Designing a nanobody against a DUF1857 family protein

The surface this nanobody covers combines a helical face, rich in aromatic and aliphatic side chains, with neighbouring strands and loops. It belongs to a DUF1857 family protein from Gammaproteobacteria. Binding has not been measured, and every structure and outcome here is a computed prediction.

Target sequence: MQFEHLVQVNDRTLVDLPVLDRLQLWEGLVCRAREPQYFVVGLERFEILVDDGDRLHRRLYLPGLVVEDEVVLKAPDSAHYSIKPSAEVAGGSLDMTIEEPEPGSLFVRFAYCTRYLQPLGDELPYDAFVKQAYIAMDVETIATIRDRFGASAASGS

Starting nanobody sequence: QLQLQESGPGLVKPSETLSLTCTVSGGSLDARNAIWGWIRQPPGKGLEWIGHIHGIGYYYYNPSLENRVTISVDTSKNQFSLKLSSVTAADTAVYYCARVKVYPMGYFLRLVRGQGTLVTVSS

Structure prediction before any mutation:
């Protein structure tokens, strides 16, 4: 299953919404990779197994599941997550790419490649359910970045 | 083994509120990475996702139902519930509760659902 979702970061019609510049947004994406405790729902703990500056090998501990991934950071443009297959995880990928069609008009494109270990129910719209969950998670990711790195957060906390 | 069981009235009158409860056994609602949600299947139609609550208090409702849906959690009873207001015959369906684990790379889900319960909206 492949799915792509474009999230608007800055919306000047929303007066109270923190406005980010590209560097702040990029720092937020790096933070998601290096400090997943702020972004990953249900994360119990994590380890950075390898850190080469622009490549991370991570181990994430979730209730009843351990996931390993590789993150490739291409500053100030994109983060690529690759999931290591295991007995419980089929593998997959997530690309987060900053798009700036005009100065200050910032978007992040989330592109997923998802594999299932076993067939999901043949009459259930699992792809639609998963896509709605991904949309919610992507919106939450950007909201967290605004909160931690936005001009309003910088002025007061 | 985690088990989910739907309960509630099988017959609801038009304009009233449909109310269902999901009882969770063999697991805890407090699991930090769990999403708890509701799915329905109207007769002769495909499945429709209703909405869910994240373990940290976030929620998401299907936009077509958003103004009529409330999902809540009672951790003391290990239960979560659905309320769908102002029902019509179009809301007649088999309703399923579900637990979804969503992982941070947005690619793998583990879904566990109940057996389903038929709710008929009729005078």
């Amino acid at each position: 299953m492949q799915f792509e979702h474009l999230v608007q970061v800055n919306d000047r019609t929303l007066v109270d919404l923190p406005v980010l510049d590209r560097l702040q947004l990029w720092e937020g994406l790096v933070c998601r990779a290096r400090e997943p405790q702020y972004f990953v729902v249900g994360l119990e703990r994590f380890e950075i197994l390898v850190d080469d500056g622009d490549r991370l090998h991570r181990r994430l501990y979730l209730p009843g599941l351990v996931v390993e991934d590789e993150v490739v950071l291409k500053a100030p443009d994109s983060a690529h997550y690759s999931i290591k297959p295991s007995a419980e995880v089929a593998g997959g990928s997530l690309d987060m790419t900053i798009e700036e069609p005009e100065p200050g008009s910032l978007f992040v494109r989330f592109a997923y490649c998802t594999r299932y270990l076993q067939p999901l129910g043949d009459e259930l719209p699992y792809d639609a359910f998963v896509k709605q969950a991904y949309i919610a998670m992507d919106v939450e990711t950007i909201a967290t970045i605004r909160d931690r790195f936005g001009a309003s957060a910088a002025s007061g906390s | 083994q985690l088990q989910l069981q739907e309960s509630g009235p099988g017959l609801v009158k038009p304009s009233e509120t449909l109310s269902l409860t999901c009882t969770v056994s063999g697991g805890s609602l407090d699991a930090r990475n769990a999403i708890w949600g509701w799915i329905r299947q109207p007769p002769g139609k495909g499945l429709e996702w209703i909405g869910h609550i994240h373990g940290i208090g976030y929620y998401y409702y299907n936009p077509s139902l958003e103004n009529r849906v409330t999902i809540s959690v009672d951790t003391s009873k290990n239960q979560f519930s659905l309320k769908l207001s102002s029902v019509t015959a179009a809301d007649t369906a088999v309703y399923y509760c579900a637990r979804v684990k969503v992982y941070p790379m947005g690619y793998f889900l583990r879904l566990v659902r109940g057996q389903g319960t038929l709710v008929t909206v009729s005078s």

Numbering is sequential along each chain, without an antibody scheme. Each candidate alters the best design so far, and its substitutions carry forward only if it scores above that design.

What does R32→G + L109→W do, in the binding loops CDR1 and CDR3? The candidate scores level with the start, which stays in place. Binder R32 rests against target G42, whereas glycine only grazes V41. Binder L109 brushes target V130, and tryptophan finds no steady partner. Neither original side chain appears to contribute much in this pose.

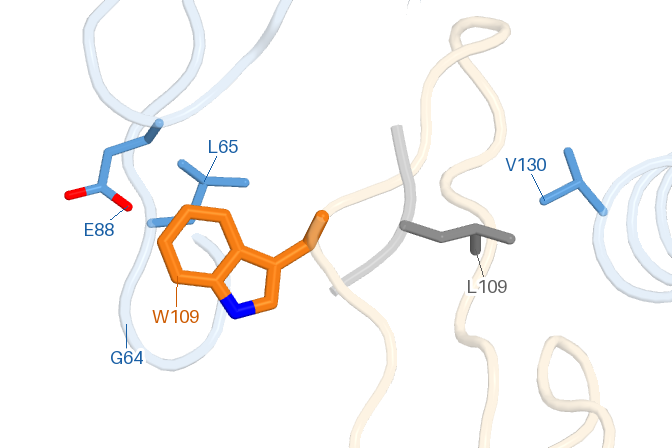
L109→W near target L65, E88 and V130, with the old side chain gray, the new one orange and target residues blue. Only one of the repeated predictions is pictured each time, with dashes for its possible hydrogen bonds; the text counts only contacts that most of the models share.

How does G106→K + R110→L fare in CDR3? It is expected to be a weaker binder. Binder G106 lightly touches target Y112, Y134 and M137, while R110 forms a salt bridge with target E88. The candidate cannot be placed reliably, so crowding by lysine and loss of the charge pair are only possible explanations.

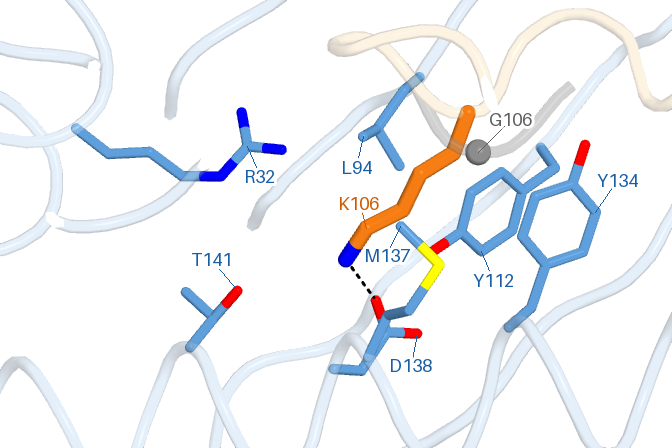
G106→K beside target Y112, Y134 and M137.

What follows from Y107→N + L109→M, also in CDR3? This pair scores above the start and is kept. Binder Y107 lies against target I83, G92 and T114, with a backbone hydrogen bond to T114; asparagine retains only I83. Methionine presses against target V130, which leucine merely brushes. The pose also shifts: binder R32 gains a salt bridge to target E140, and binder N33 and I56 meet target V41 and A136, respectively. The benefit may come from this repositioning, and neither substitution can be credited alone.

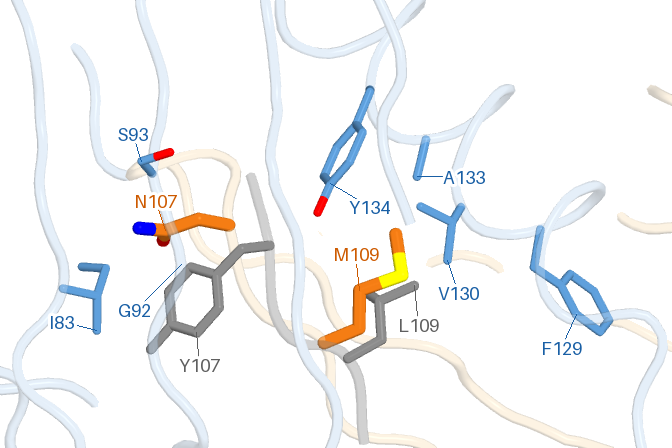
Y107→N + L109→M among target I83, G92, V130 and Y134.

Does I35→L + R110→S, spanning CDR1 and CDR3, help or hurt? It scores below the best design so far. Beforehand, binder I35 touches target A133 and R110 pairs with target E88; afterwards, the pose is uncertain. Serine cannot supply arginine's charge, but leucine's different branching could also matter.

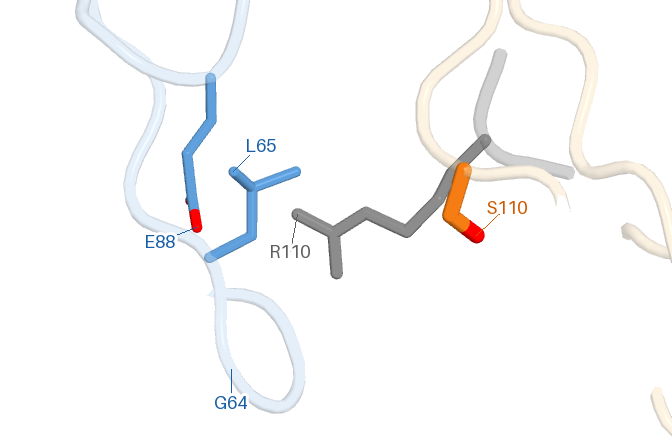
R110→S, overlaid on the earlier pose, near target G64, L65 and E88.

What about G106→A + R110→P in CDR3? The prediction is a weaker binder, with no dependable placement. Binder G106 now has a backbone hydrogen bond to target Y134, and R110 still pairs with target E88. Replacing flexible glycine and introducing proline could both distort the loop, besides removing a charge.

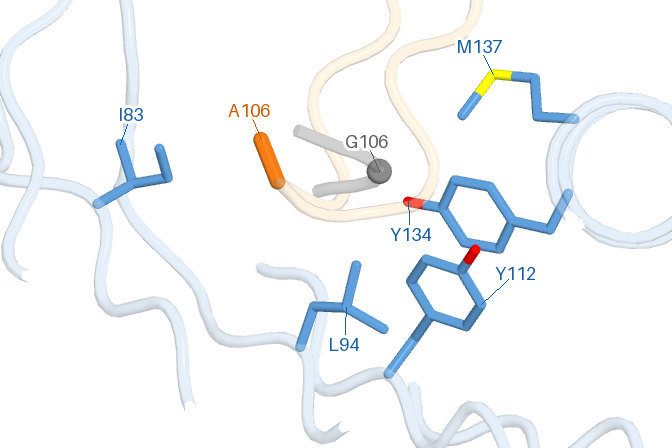
G106→A, overlaid on the earlier pose, near target Y112, Y134 and M137.

How does M105→I in CDR3 compare? It is expected to be a stronger binder and carries forward. Methionine contacts target I83, whereas isoleucine nestles against target V40, L60 and V67. A branched, less flexible side chain plausibly suits this aliphatic cluster. Binder N107 also gains a hydrogen bond to target Y134.

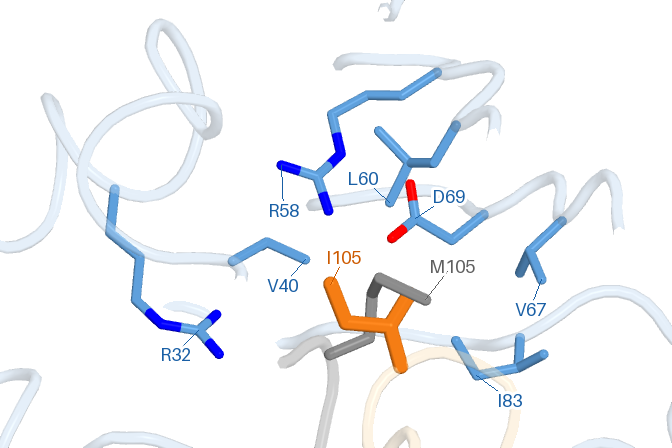
M105→I with target V40, L60, V67 and I83.

What happens with I35→Y in CDR1? The candidate scores below the best design so far. Tyrosine keeps isoleucine's contact with target F129 and adds A133. Binder V102 reaches target Y134, and N107 gains hydrogen bonds to the target backbone at S93 and C113. However, binder H52 loses its hydrogen bond to target Q132. That loss, or the cost of burying a hydroxyl, may outweigh the added contacts.

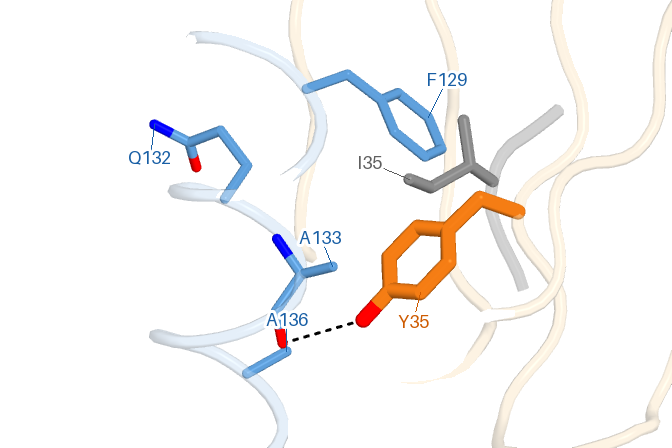
I35→Y beside target F129, Q132 and A133.

Where does Y58→M, in CDR2, leave the design? It is expected to be a far weaker binder. Binder Y58 lies against Q132 and I135 on the target helix, and with methionine no reliable pose emerges. The flat, rigid ring probably provides support that a flexible chain cannot, although the hydroxyl may also count.

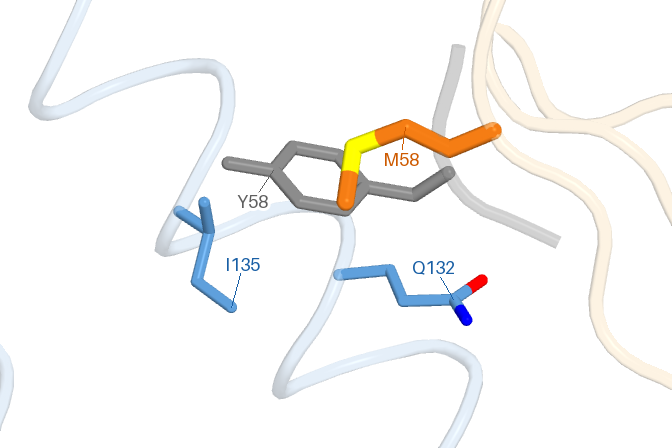
Y58→M, overlaid on the earlier pose, beside target Q132 and I135.

What is the effect of Y60→R in the same loop? It scores below the best design so far. Tyrosine covers target P125 and A128, while arginine only skims A128, suggesting that this nonpolar patch prefers a ring to a long charged chain. The pose shifts, adding contacts with target L120, Y134 and M137 but breaking those of binder R32, H52 and I56 with target E140, Q132 and A136, respectively.

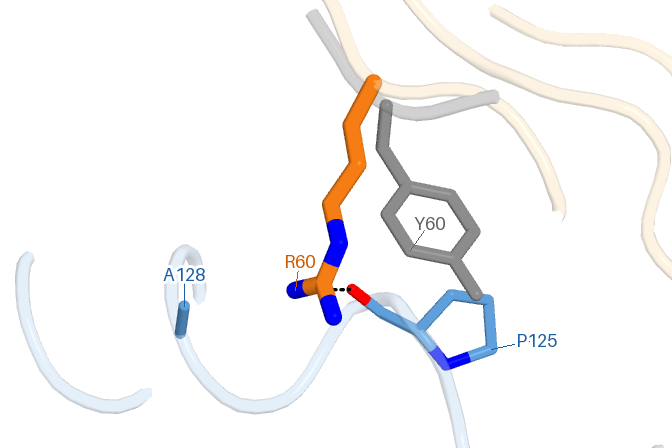
Y60→R near target P125 and A128, with the old binder laid onto the new pose.

How does N33→M + I105→N, in CDR1 and CDR3, turn out? It scores far below the best design so far and cannot be positioned with confidence. Binder N33 originally touches target V41, and I105 sits against target V40, L60 and V67. A polar amide is a likely mismatch for that oily cluster, though the substitution at 33 may share the blame.

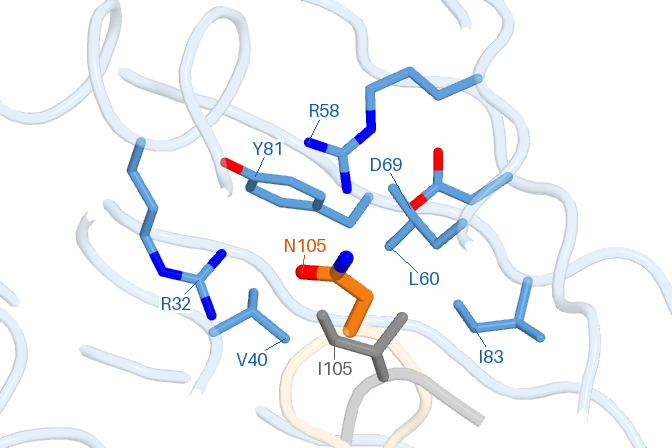
I105→N among target V40, L60 and I83.

What comes of I56→Q + M109→I, in CDR2 and CDR3? A weaker binder is expected. Binder I56 rests on target A136, whereas glutamine just grazes E140. Binder M109 spans target Y116, Y126, F129 and V130, but isoleucine reaches only Y116 and V130, perhaps because it is shorter. Binder I105 also loses target V67, and binder L111 loses target L120, so nonpolar packing thins in several places.

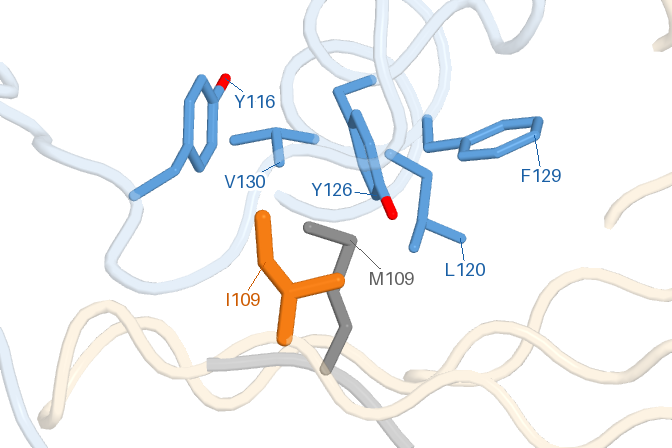
M109→I with target Y116, Y126, F129 and V130.

Does I35→F + F108→V, in CDR1 and CDR3, help or hurt? It scores above the best design so far, and both substitutions stay. Phenylalanine extends position 35's contact from target F129 to Q132 and A133 as well, while valine preserves position 108's contact with target L65. Broader coverage of the helix is a plausible reason, but the two effects are not separated.

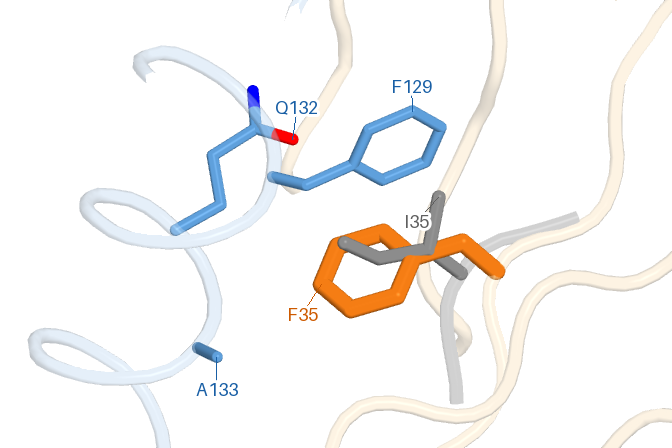
I35→F beside target F129, Q132 and A133.

What does R32→I do in CDR1? The candidate is expected to be a stronger binder and becomes the best design so far. Arginine touches target V41 and forms a salt bridge with E140; isoleucine lies against both, and binder I105 picks up contact with target L60 again. An exposed salt bridge often earns little because water competes for both charges, so compact packing may be worth more here.

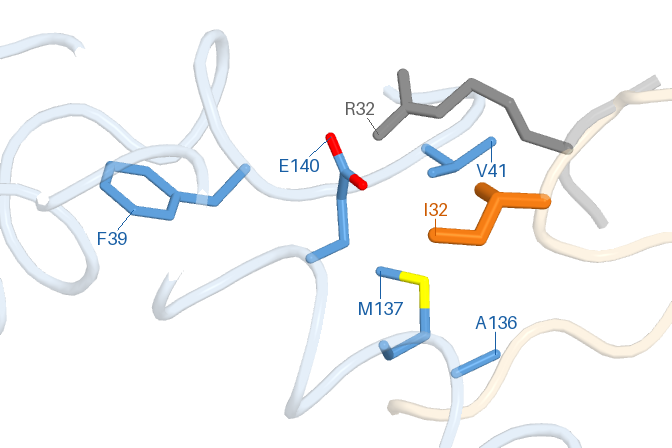
R32→I near target V41, M137 and E140.

How does P104→K fare in CDR3? It scores below the best design so far. Lysine keeps proline's contacts with target Y134 and M137, adding a hydrogen bond to Y112, a backbone hydrogen bond to Y134 and a salt bridge with D138. Yet it also approaches the target's positively charged R32. Binder N107 rearranges, gaining some contacts but losing its hydrogen bond to target T114 and its packing against Y116. Repulsion and the loss of proline's rigidity may outweigh the gains.

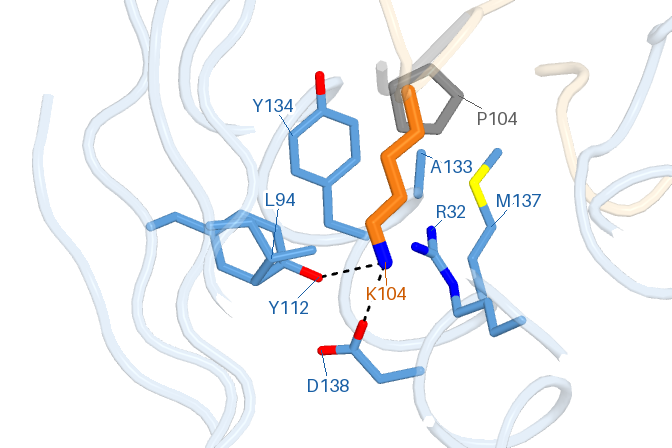
P104→K among target R32, Y112, Y134 and D138.

What follows from F35→Y in CDR1? A far weaker binder is expected. Both rings contact target F129 and Q132, but tyrosine replaces packing against A133 with a hydrogen bond to its backbone. The contacts alone hardly explain so large a drop. Since tyrosine also loses to isoleucine here, its hydroxyl may cost more to strip of water than it repays.

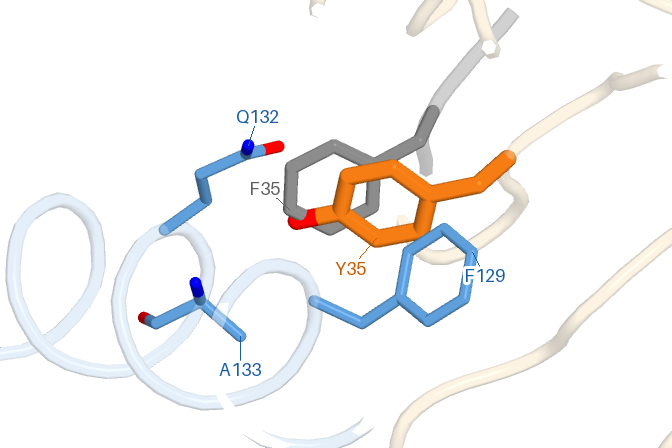
F35→Y beside target F129, Q132 and A133.

The best design overall carries R32→I + I35→F + M105→I + Y107→N + F108→V + L109→M. It scores far above the start, and its interface is predicted with confidence.

Final nanobody sequence: QLQLQESGPGLVKPSETLSLTCTVSGGSLDAINAFWGWIRQPPGKGLEWIGHIHGIGYYYYNPSLENRVTISVDTSKNQFSLKLSSVTAADTAVYYCARVKVYPIGNVMRLVRGQGTLVTVSS

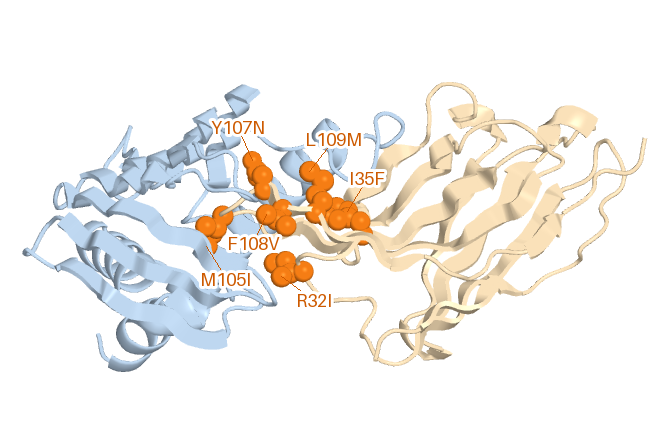
The whole final complex, with the target pale blue, the binder pale orange and side chains that differ from the start as orange spheres.

Against this target, the predictions favor aromatic rings along the helix: binder F35 on target F129, Q132 and A133, binder Y58 on Q132, I135 and A136, and binder Y60 on P125 and A128. They favor aliphatic side chains at binder 105, for the target's V40, L60 and V67 cluster, and at binder 32, beside target V41. Binder M109 appears to supply the reach needed for target Y116, Y126 and F129.

Polar groups have specific partners in the final model. Binder H52 hydrogen-bonds to target Q132, and binder N107 to T114, Y134 and the R115 backbone. Binder R110 ends up bonding to the target backbone at P63 and G64. Both R110 and G106 in the binder seem worth keeping, though neither is changed alone.

The predictions disfavor tyrosine at binder 35, methionine at 58, arginine at 60, lysine in place of P104 and, less certainly, a polar residue at 105. Overall, they tend to reward close nonpolar fit more than an extra charge pair or hydrogen bond.